Mutating an antibody Fv against an iron-sulfur cluster assembly accessory protein

Target, the iron-sulfur cluster assembly accessory protein from Thiotrichales: MITVTPQAATQIRTASVQGNAIGLPLRIAIQQKPDGGLHYLMGFDDQQKDGDSTVETEGVTLVVDAASQPLAQGMSLDFVELEGKMEFIFINPNDPNYRAPQV

Starting antibody Fv: VH: QVQLVQSGAEVKKPGSSVKVSCKASGGKFKLRFLHWVRQAPGQGLEWMGEINLIIDKTDYNQRFKGRVTITADESTSTAYMELSSLRSEDTAVYYCARARVLFGFIFLDIWGQGTLVTVSS VL: DIVMTQTPLSLSVTPGQPASISCRSSQSLVNIFNHNLLHWYLQKPGQSPQLLIYEASNRASGVPDRFSGSGSGTDFTLKISRVEAEDVGVYYCMQSVQSRLTFGQGTKLEIK

Predicted complex (target, then binder):
Amino acid sequence: MITVTPQAATQIRTASVQGNAIGLPLRIAIQQKPDGGLHYLMGFDDQQKDGDSTVETEGVTLVVDAASQPLAQGMSLDFVELEGKMEFIFINPNDPNYRAPQV
Amino acid sequence: QVQLVQSGAEVKKPGSSVKVSCKASGGKFKLRFLHWVRQAPGQGLEWMGEINLIIDKTDYNQRFKGRVTITADESTSTAYMELSSLRSEDTAVYYCARARVLFGFIFLDIWGQGTLVTVSS
Amino acid sequence: DIVMTQTPLSLSVTPGQPASISCRSSQSLVNIFNHNLLHWYLQKPGQSPQLLIYEASNRASGVPDRFSGSGSGTDFTLKISRVEAEDVGVYYCMQSVQSRLTFGQGTKLEIK
């Protein structure tokens, strides 16, 4: 199950207003890169596709295509400051480049 | 396959209004986002406004503030653009266009055939 | 408003030769999801505009592979590897990073 932080959910709703996409789900697609890492695509999408999974969380609707669903399991979407800029990040235990916080 | 069919050409006098229709047909895709764009003779494309048919919300180019009204009738799959207080510089071809939303944003993938509106004394 | 500036405004090309059109925006066209929201349209003589390229580099359905788009941020390029007679018309770039869509001035492509 994908989770979304309150900060990310707020920004998703803000983006839907700014981009005139209110009422559309946020689509998440995950592609495997040649080096074995994951490439993430997301954005509002006005089309449903066969095999899509729909998740309602934190007041937003997410859609994950069939091919991306195994790679998205247990993933979190957050919106944080990185190097002085606010960015979405994917916290994904299925990503081979993911490193858990050290104890 | 979605097609956008617009109403026919109009000749109008200055100070009057015009209402152009745009009917979606030919597909099972429900029309959700529609934009209006005009083109004066020999000129480029100018965005006039949009309607989000999911929430029935409009947004207009500030250049037309108060003169443009965009509406829709979901039962007939028809959108309308009304431009009031017409001037000679409003002589243009008026297009409706369907927006697709794919991974966050809008591109106008299907355009109507255009409606020539001529404003002359 | 985001200002879109195209160069050149007019282009005469010998059939079979390449053509290149530049589009520059007054601010970044990268949205919060890291998409470049720059699109290219072709308006052939007497026709409505038609989508050519979306999101900087994706060809629309039915667009020949001699058309390609590139660039990011504020600088974008449309290339035609071998111009054909059917490519005549006016090319427009358009931004959709803001809901108030804006177009470049257009580039008229003619056969020399």

Antibody residues are marked HC (heavy chain) or LC (light chain) and numbered sequentially along each chain; unmarked residues are the target's. All structures and binding effects here were computed, not measured.

The site combined a largely nonpolar strand surface (L26, L41 to F44, F88) with two loop stretches, N20 to L24 and D45 to Q47. At the start, HC CDR3 and LC CDR1 covered the strands, HC CDR2 met the first loop, and HC CDR3 also reached the second.

1. With N to H at HC position 52, predicted binding was weaker than for the starting design. HC N52 had hydrogen-bonded to the backbone of I22. The variant could not be placed reliably, but a bulkier ring may have been unable to reproduce the amide's bond.

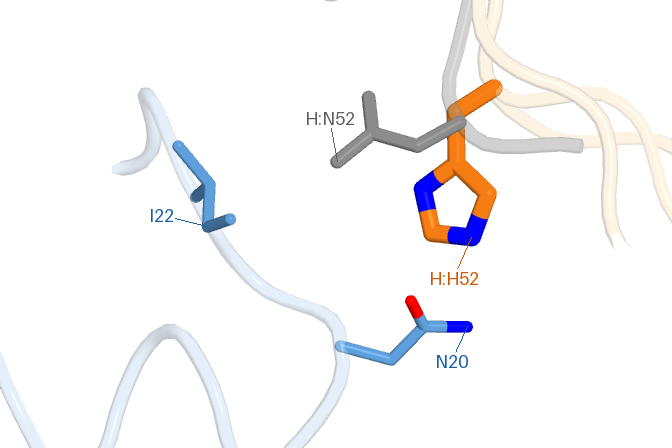
N to H at HC position 52, with the old side chain gray, the new one orange, and target residues N20 and I22 blue. Only one of the repeated predictions is pictured each time, with dashes for its possible hydrogen bonds; only those that persist from model to model count as bonds in the text.

2. For R to N at HC position 32, binding was expected to be weaker than at the start. HC R32 had only grazed L24 and D46, and the variant's pose was uncertain, so contacts explained little. Positive charge near acidic D46 may have mattered.

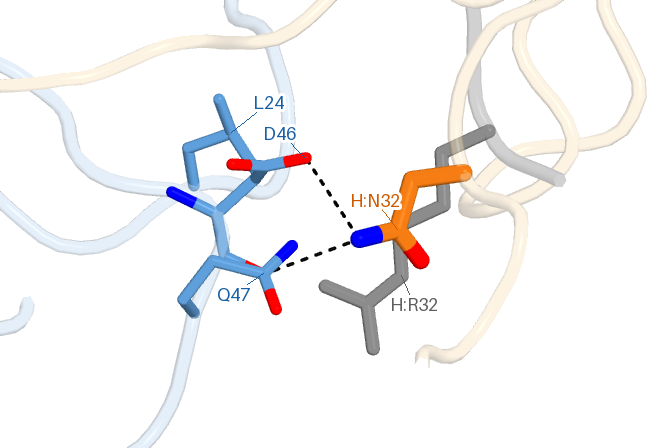
R to N at HC position 32, near L24, D46 and Q47.

3. Following F to R at LC position 33, the complex showed impaired binding in the prediction. The ring had nestled among A15, L26, M42, G43, F44 and F88. No dependable pose emerged, plausibly because a charged group was costly to bury in this greasy patch.

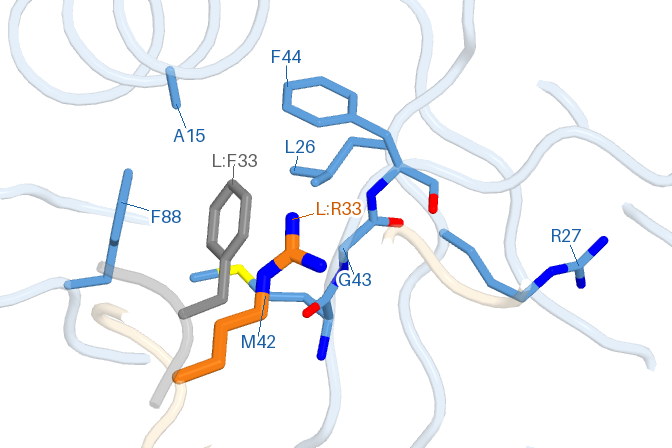
F to R at LC position 33, overlaid on the earlier pose among A15, L26, M42, F44 and F88.

4. On combining V to G at HC position 101, L to V at HC position 102 and H to L at LC position 35, computed binding went down. HC V101 had packed against L24, F44 and D46 while its backbone bonded to D46; HC L102 had skimmed F44 and D45; LC H35 had hydrogen-bonded to the M42 backbone. Glycine offered no packing side chain and leucine no polar one, but without a reliable pose or single mutants, the cause stayed open.

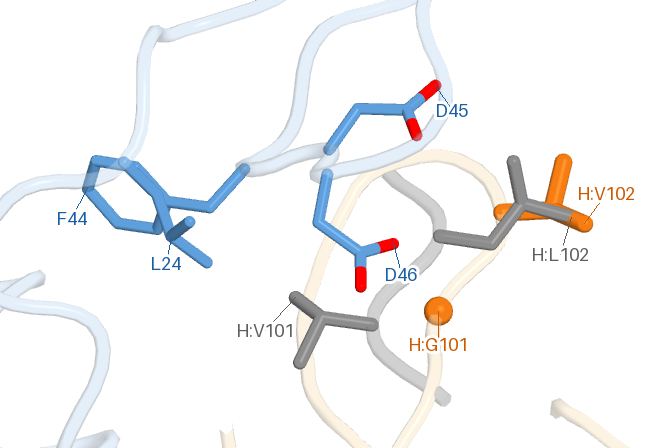
V to G and L to V at HC positions 101 and 102, near L24, F44 and D46.

5. In the variant with F to Y at HC position 33 and F to R at HC position 105, predicted recognition was poorer than at the start. HC F33 had rested on L24, while HC F105 had no lasting contact. The new arrangement was unclear, and either the hydroxyl or the charge could have interfered.

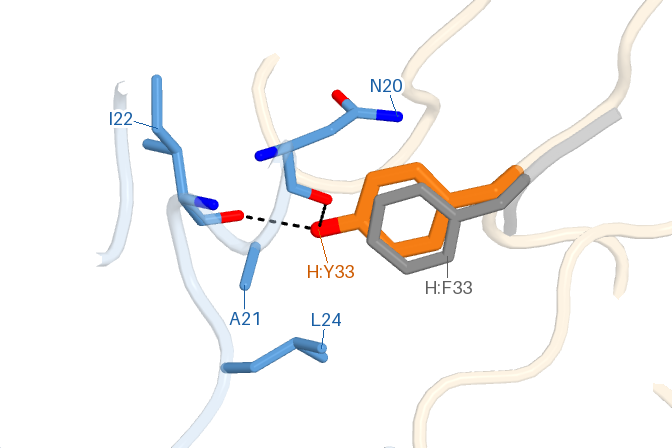
F to Y at HC position 33, near N20, I22 and L24.

6. The computed call for K to R at HC position 57 was no change. Lysine had made no steady contact, and arginine, with the same charge, merely brushed I22. The starting design remained the best design so far.

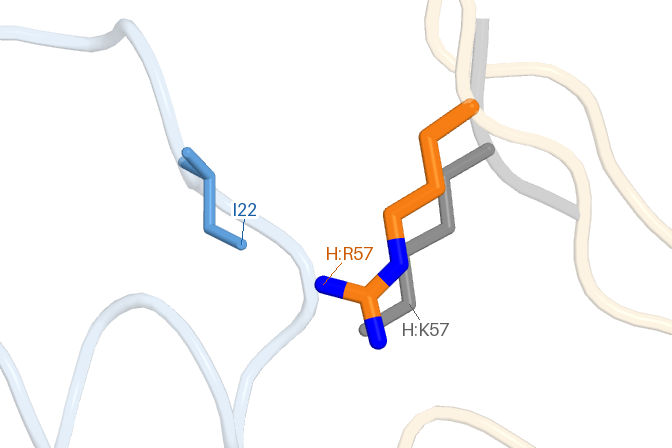
K to R at HC position 57, beside I22.

7. With I to R at LC position 32, modelled binding was weaker than for the best design so far. Isoleucine had leaned on F79 and F88. The variant had no trustworthy pose; as in step 3, charge probably suited the nonpolar surface poorly.

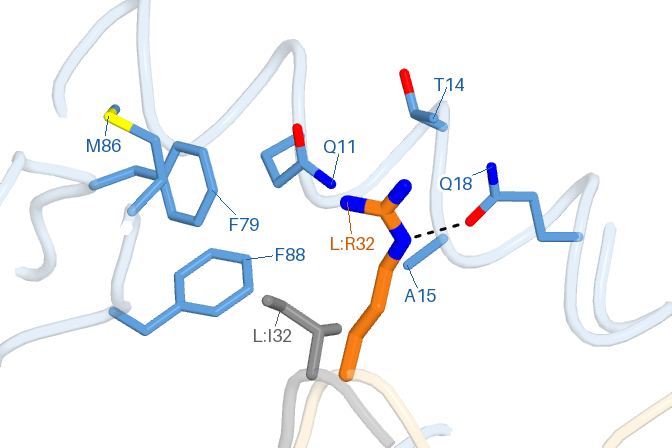
I to R at LC position 32, near A15, F79 and F88.

8. For G to D at HC position 104 with I to K at HC position 106, binding was expected to be stronger, and both mutations were kept. HC D104 retained the backbone hydrogen bond to F44 and added packing against G43. HC K106 hydrogen-bonded to the backbones of G19 and N20, which isoleucine had hardly reached. An amine suits exposed carbonyls, though either mutation could have supplied the gain.

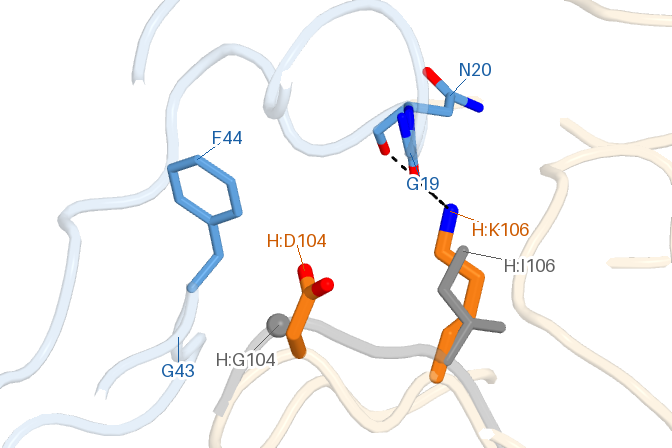
G to D and I to K at HC positions 104 and 106, with G19, N20, G43 and F44.

9. Following F to M at HC position 103 and D to I at HC position 104, predicted binding was severely impaired relative to step 8. HC F103 had packed against R27, A29, L41 and M42, and both positions had paired with the F44 backbone. No convincing pose remained. Losing the ring or crowding G43 with a branched side chain might have disrupted that pairing.

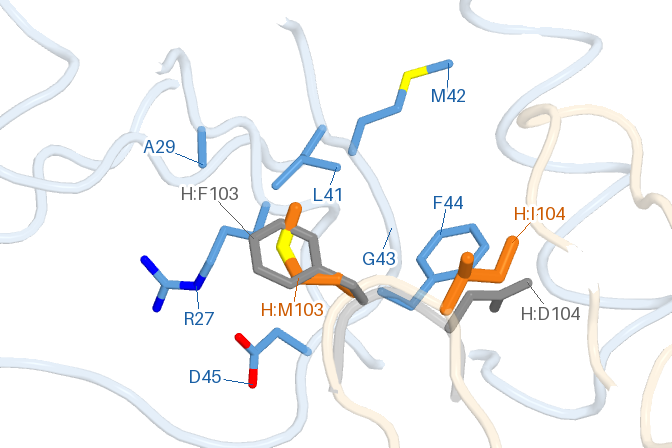
F to M and D to I at HC positions 103 and 104, near R27, A29 and L41 to D45.

10. On changing R to G at HC position 100, computed binding fell sharply. Arginine had formed a salt bridge with D46 and lain against Q47. The variant's placement was uncertain, but glycine had no side chain for either job, which likely explained the loss.

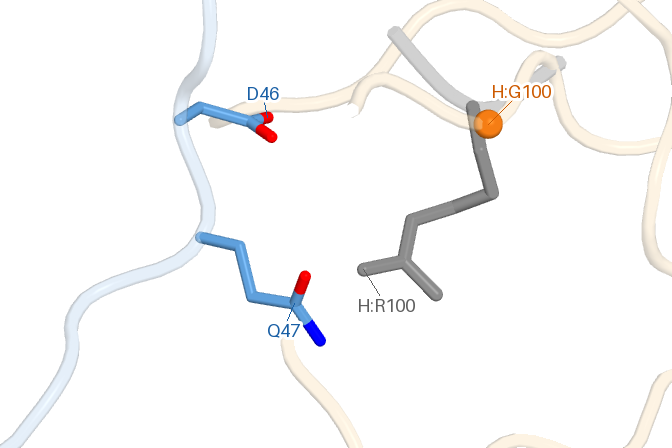
R to G at HC position 100, beside D46 and Q47.

11. In the variant with L to R at HC position 102, predicted recognition improved over the best design so far, and the mutation was carried forward. Leucine had only skimmed F44 and D45, whereas arginine hydrogen-bonded to Q47 and packed against it. A long, positive side chain seemed better matched to this polar, acidic loop.

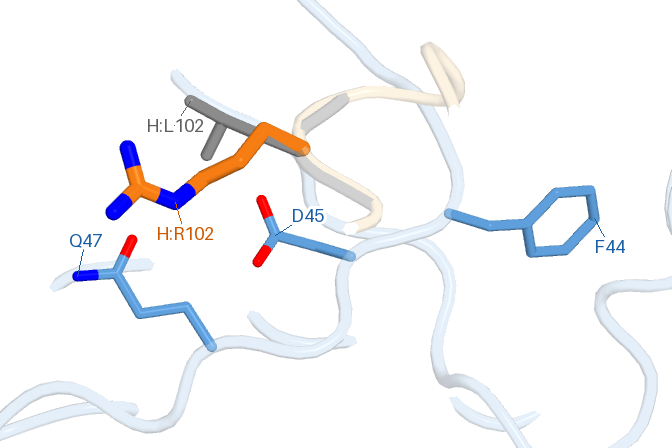
L to R at HC position 102, near F44, D45 and Q47.

12. The computed call for F to V at HC position 33 with F to H at HC position 103 was a large loss. One ring had covered L24, the other R27, A29, L41 and M42. The variant could not be positioned reliably. Smaller valine and more polar histidine may each have weakened the packing.

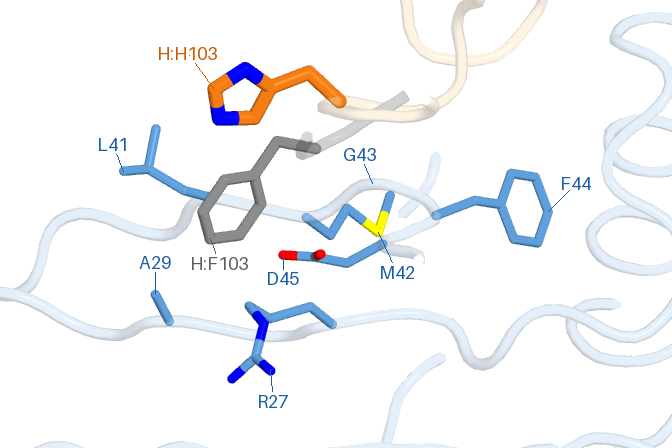
F to H at HC position 103, near R27, A29, L41 and M42.

13. With I to V at HC position 55, predicted binding was stronger than for the step 11 design, and valine stayed. It packed against I22 as isoleucine had, and HC K57 now did so too. Trimming one carbon perhaps let the loop settle more snugly.

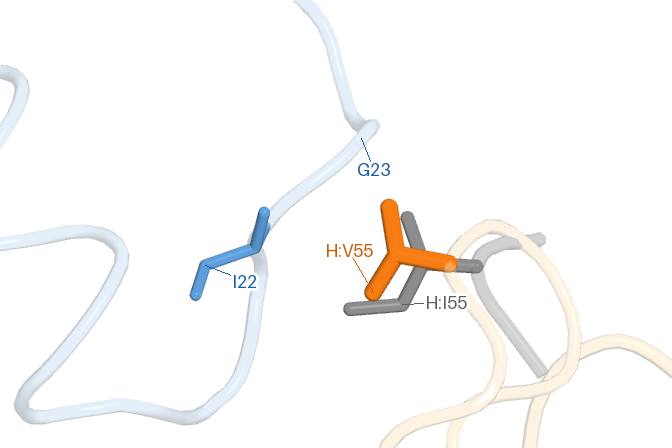
I to V at HC position 55, beside I22 and G23.

14. For R to K at HC position 32, A to G at HC position 99 and R to P at LC position 100, binding was expected to be stronger, and all three were kept. HC K32 preserved a hydrogen bond to the D46 backbone that arginine had by then acquired. HC position 99 still grazed D46, and LC position 100 still lacked steady contact. Elsewhere, HC N52 gained a bond to the N20 backbone as HC K106 lost one, HC F103 and LC F33 gained packing against G43, and LC S99 lost a backbone bond to Q18. This suggested a subtle reseating, attributable to no single mutation.

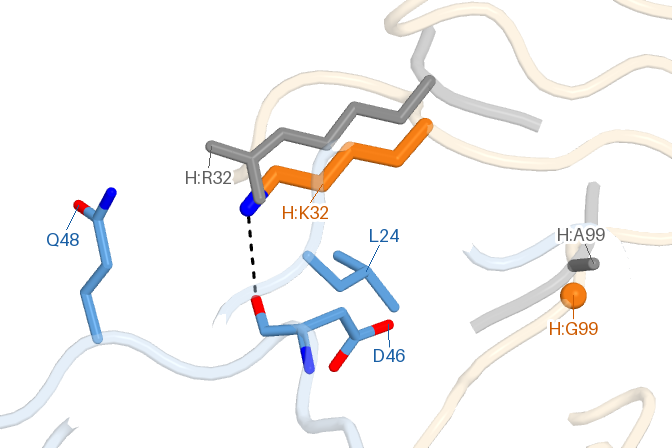
R to K and A to G at HC positions 32 and 99, near L24, D46 and Q48.

15. Following I to E, V to M and K to D at HC positions 54, 55 and 57, modelled binding dropped far below that of the best design so far. HC E54 lost isoleucine's packing against G23 and L24, HC M55 still met I22, and HC D57 only brushed N20. HC N52 also lost its bond to N20. Putting charge at a nonpolar contact was a plausible cause, though it was not tested alone.

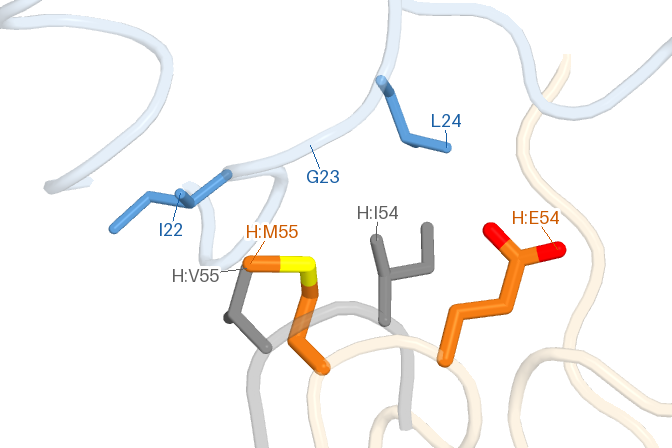
I to E and V to M at HC positions 54 and 55, beside I22, G23 and L24.

16. On combining K to R at HC position 57, F to T at HC position 105 and A to V at LC position 56, predicted binding went up, and all three were retained. HC R57 packed against I22, which lysine had only grazed; the other positions had no steady contact before or after. Since the same arginine was neutral in step 6, the gain may have depended on its companions or on intervening mutations.

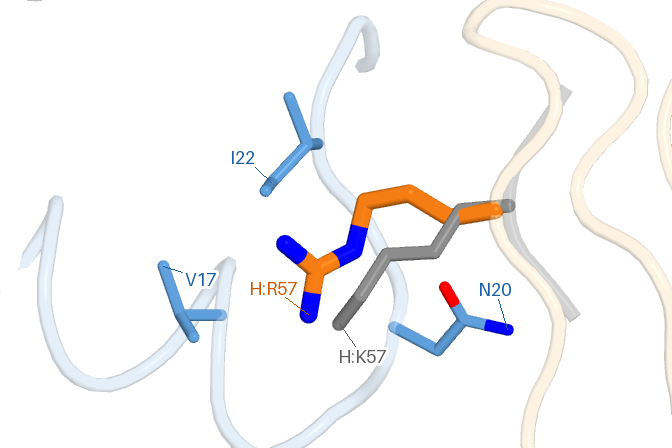
K to R at HC position 57, near V17, N20 and I22.

17. In the variant with L to A at LC position 37, predicted recognition improved over step 16, and alanine was kept. Neither residue made steady target contact, so the effect was presumably indirect. New packing joined HC D59 to N20, HC D104 to F44 and LC H35 to L41. Meanwhile, HC F103 lost its A29 contact and its backbone bond to D45, and LC I32 left F79. The smaller side chain may have given neighbouring loops room to shift.

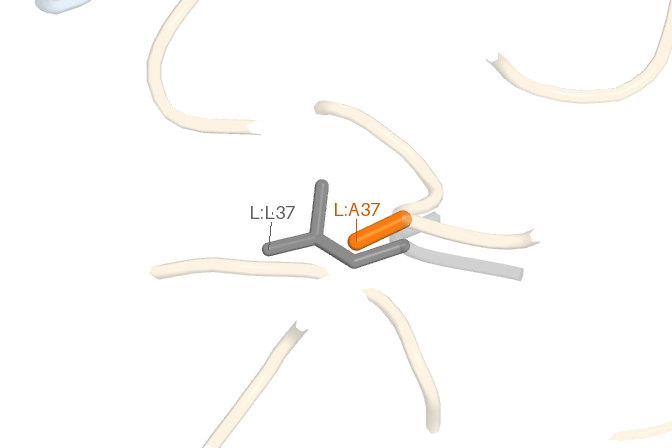
L to A at LC position 37, with no target residue close enough to show.

The step 17 design was the best overall, predicted to bind far better than the start: VH: QVQLVQSGAEVKKPGSSVKVSCKASGGKFKLKFLHWVRQAPGQGLEWMGEINLIVDRTDYNQRFKGRVTITADESTSTAYMELSSLRSEDTAVYYCARGRVRFDTKFLDIWGQGTLVTVSS VL: DIVMTQTPLSLSVTPGQPASISCRSSQSLVNIFNHNALHWYLQKPGQSPQLLIYEVSNRASGVPDRFSGSGSGTDFTLKISRVEAEDVGVYYCMQSVQSPLTFGQGTKLEIK

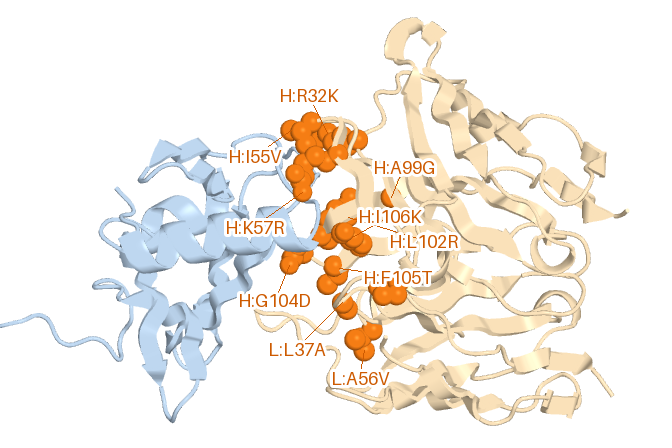
The final complex, with the target pale blue, the antibody pale orange and the mutated side chains as orange spheres.

Taken together, the predictions favored a nonpolar centre: phenylalanines at HC 103 and LC 33 over the target's strands, supported by LC I32, with HC F33, HC I54 and HC V101 against L24 and a compact valine at HC 55 against I22. Around it, they favored hydrogen bonds to the target's backbone, from the HC CDR3 main chain to F44 and D46, and from polar side chains at HC N52, HC K106 and LC H35. Near D46 and Q47 they favored positive charge, with arginines at HC 100 and 102 and a basic residue at HC 32. Behind the contact surface, they preferred alanine to leucine at LC 37.

The predictions argued against arginine at LC 32 or 33, histidine at HC 52, and stripping positive charge from beside D46. Replacing HC F103 or making HC CDR2 more acidic also looked best avoided, although that evidence came only from combined mutations.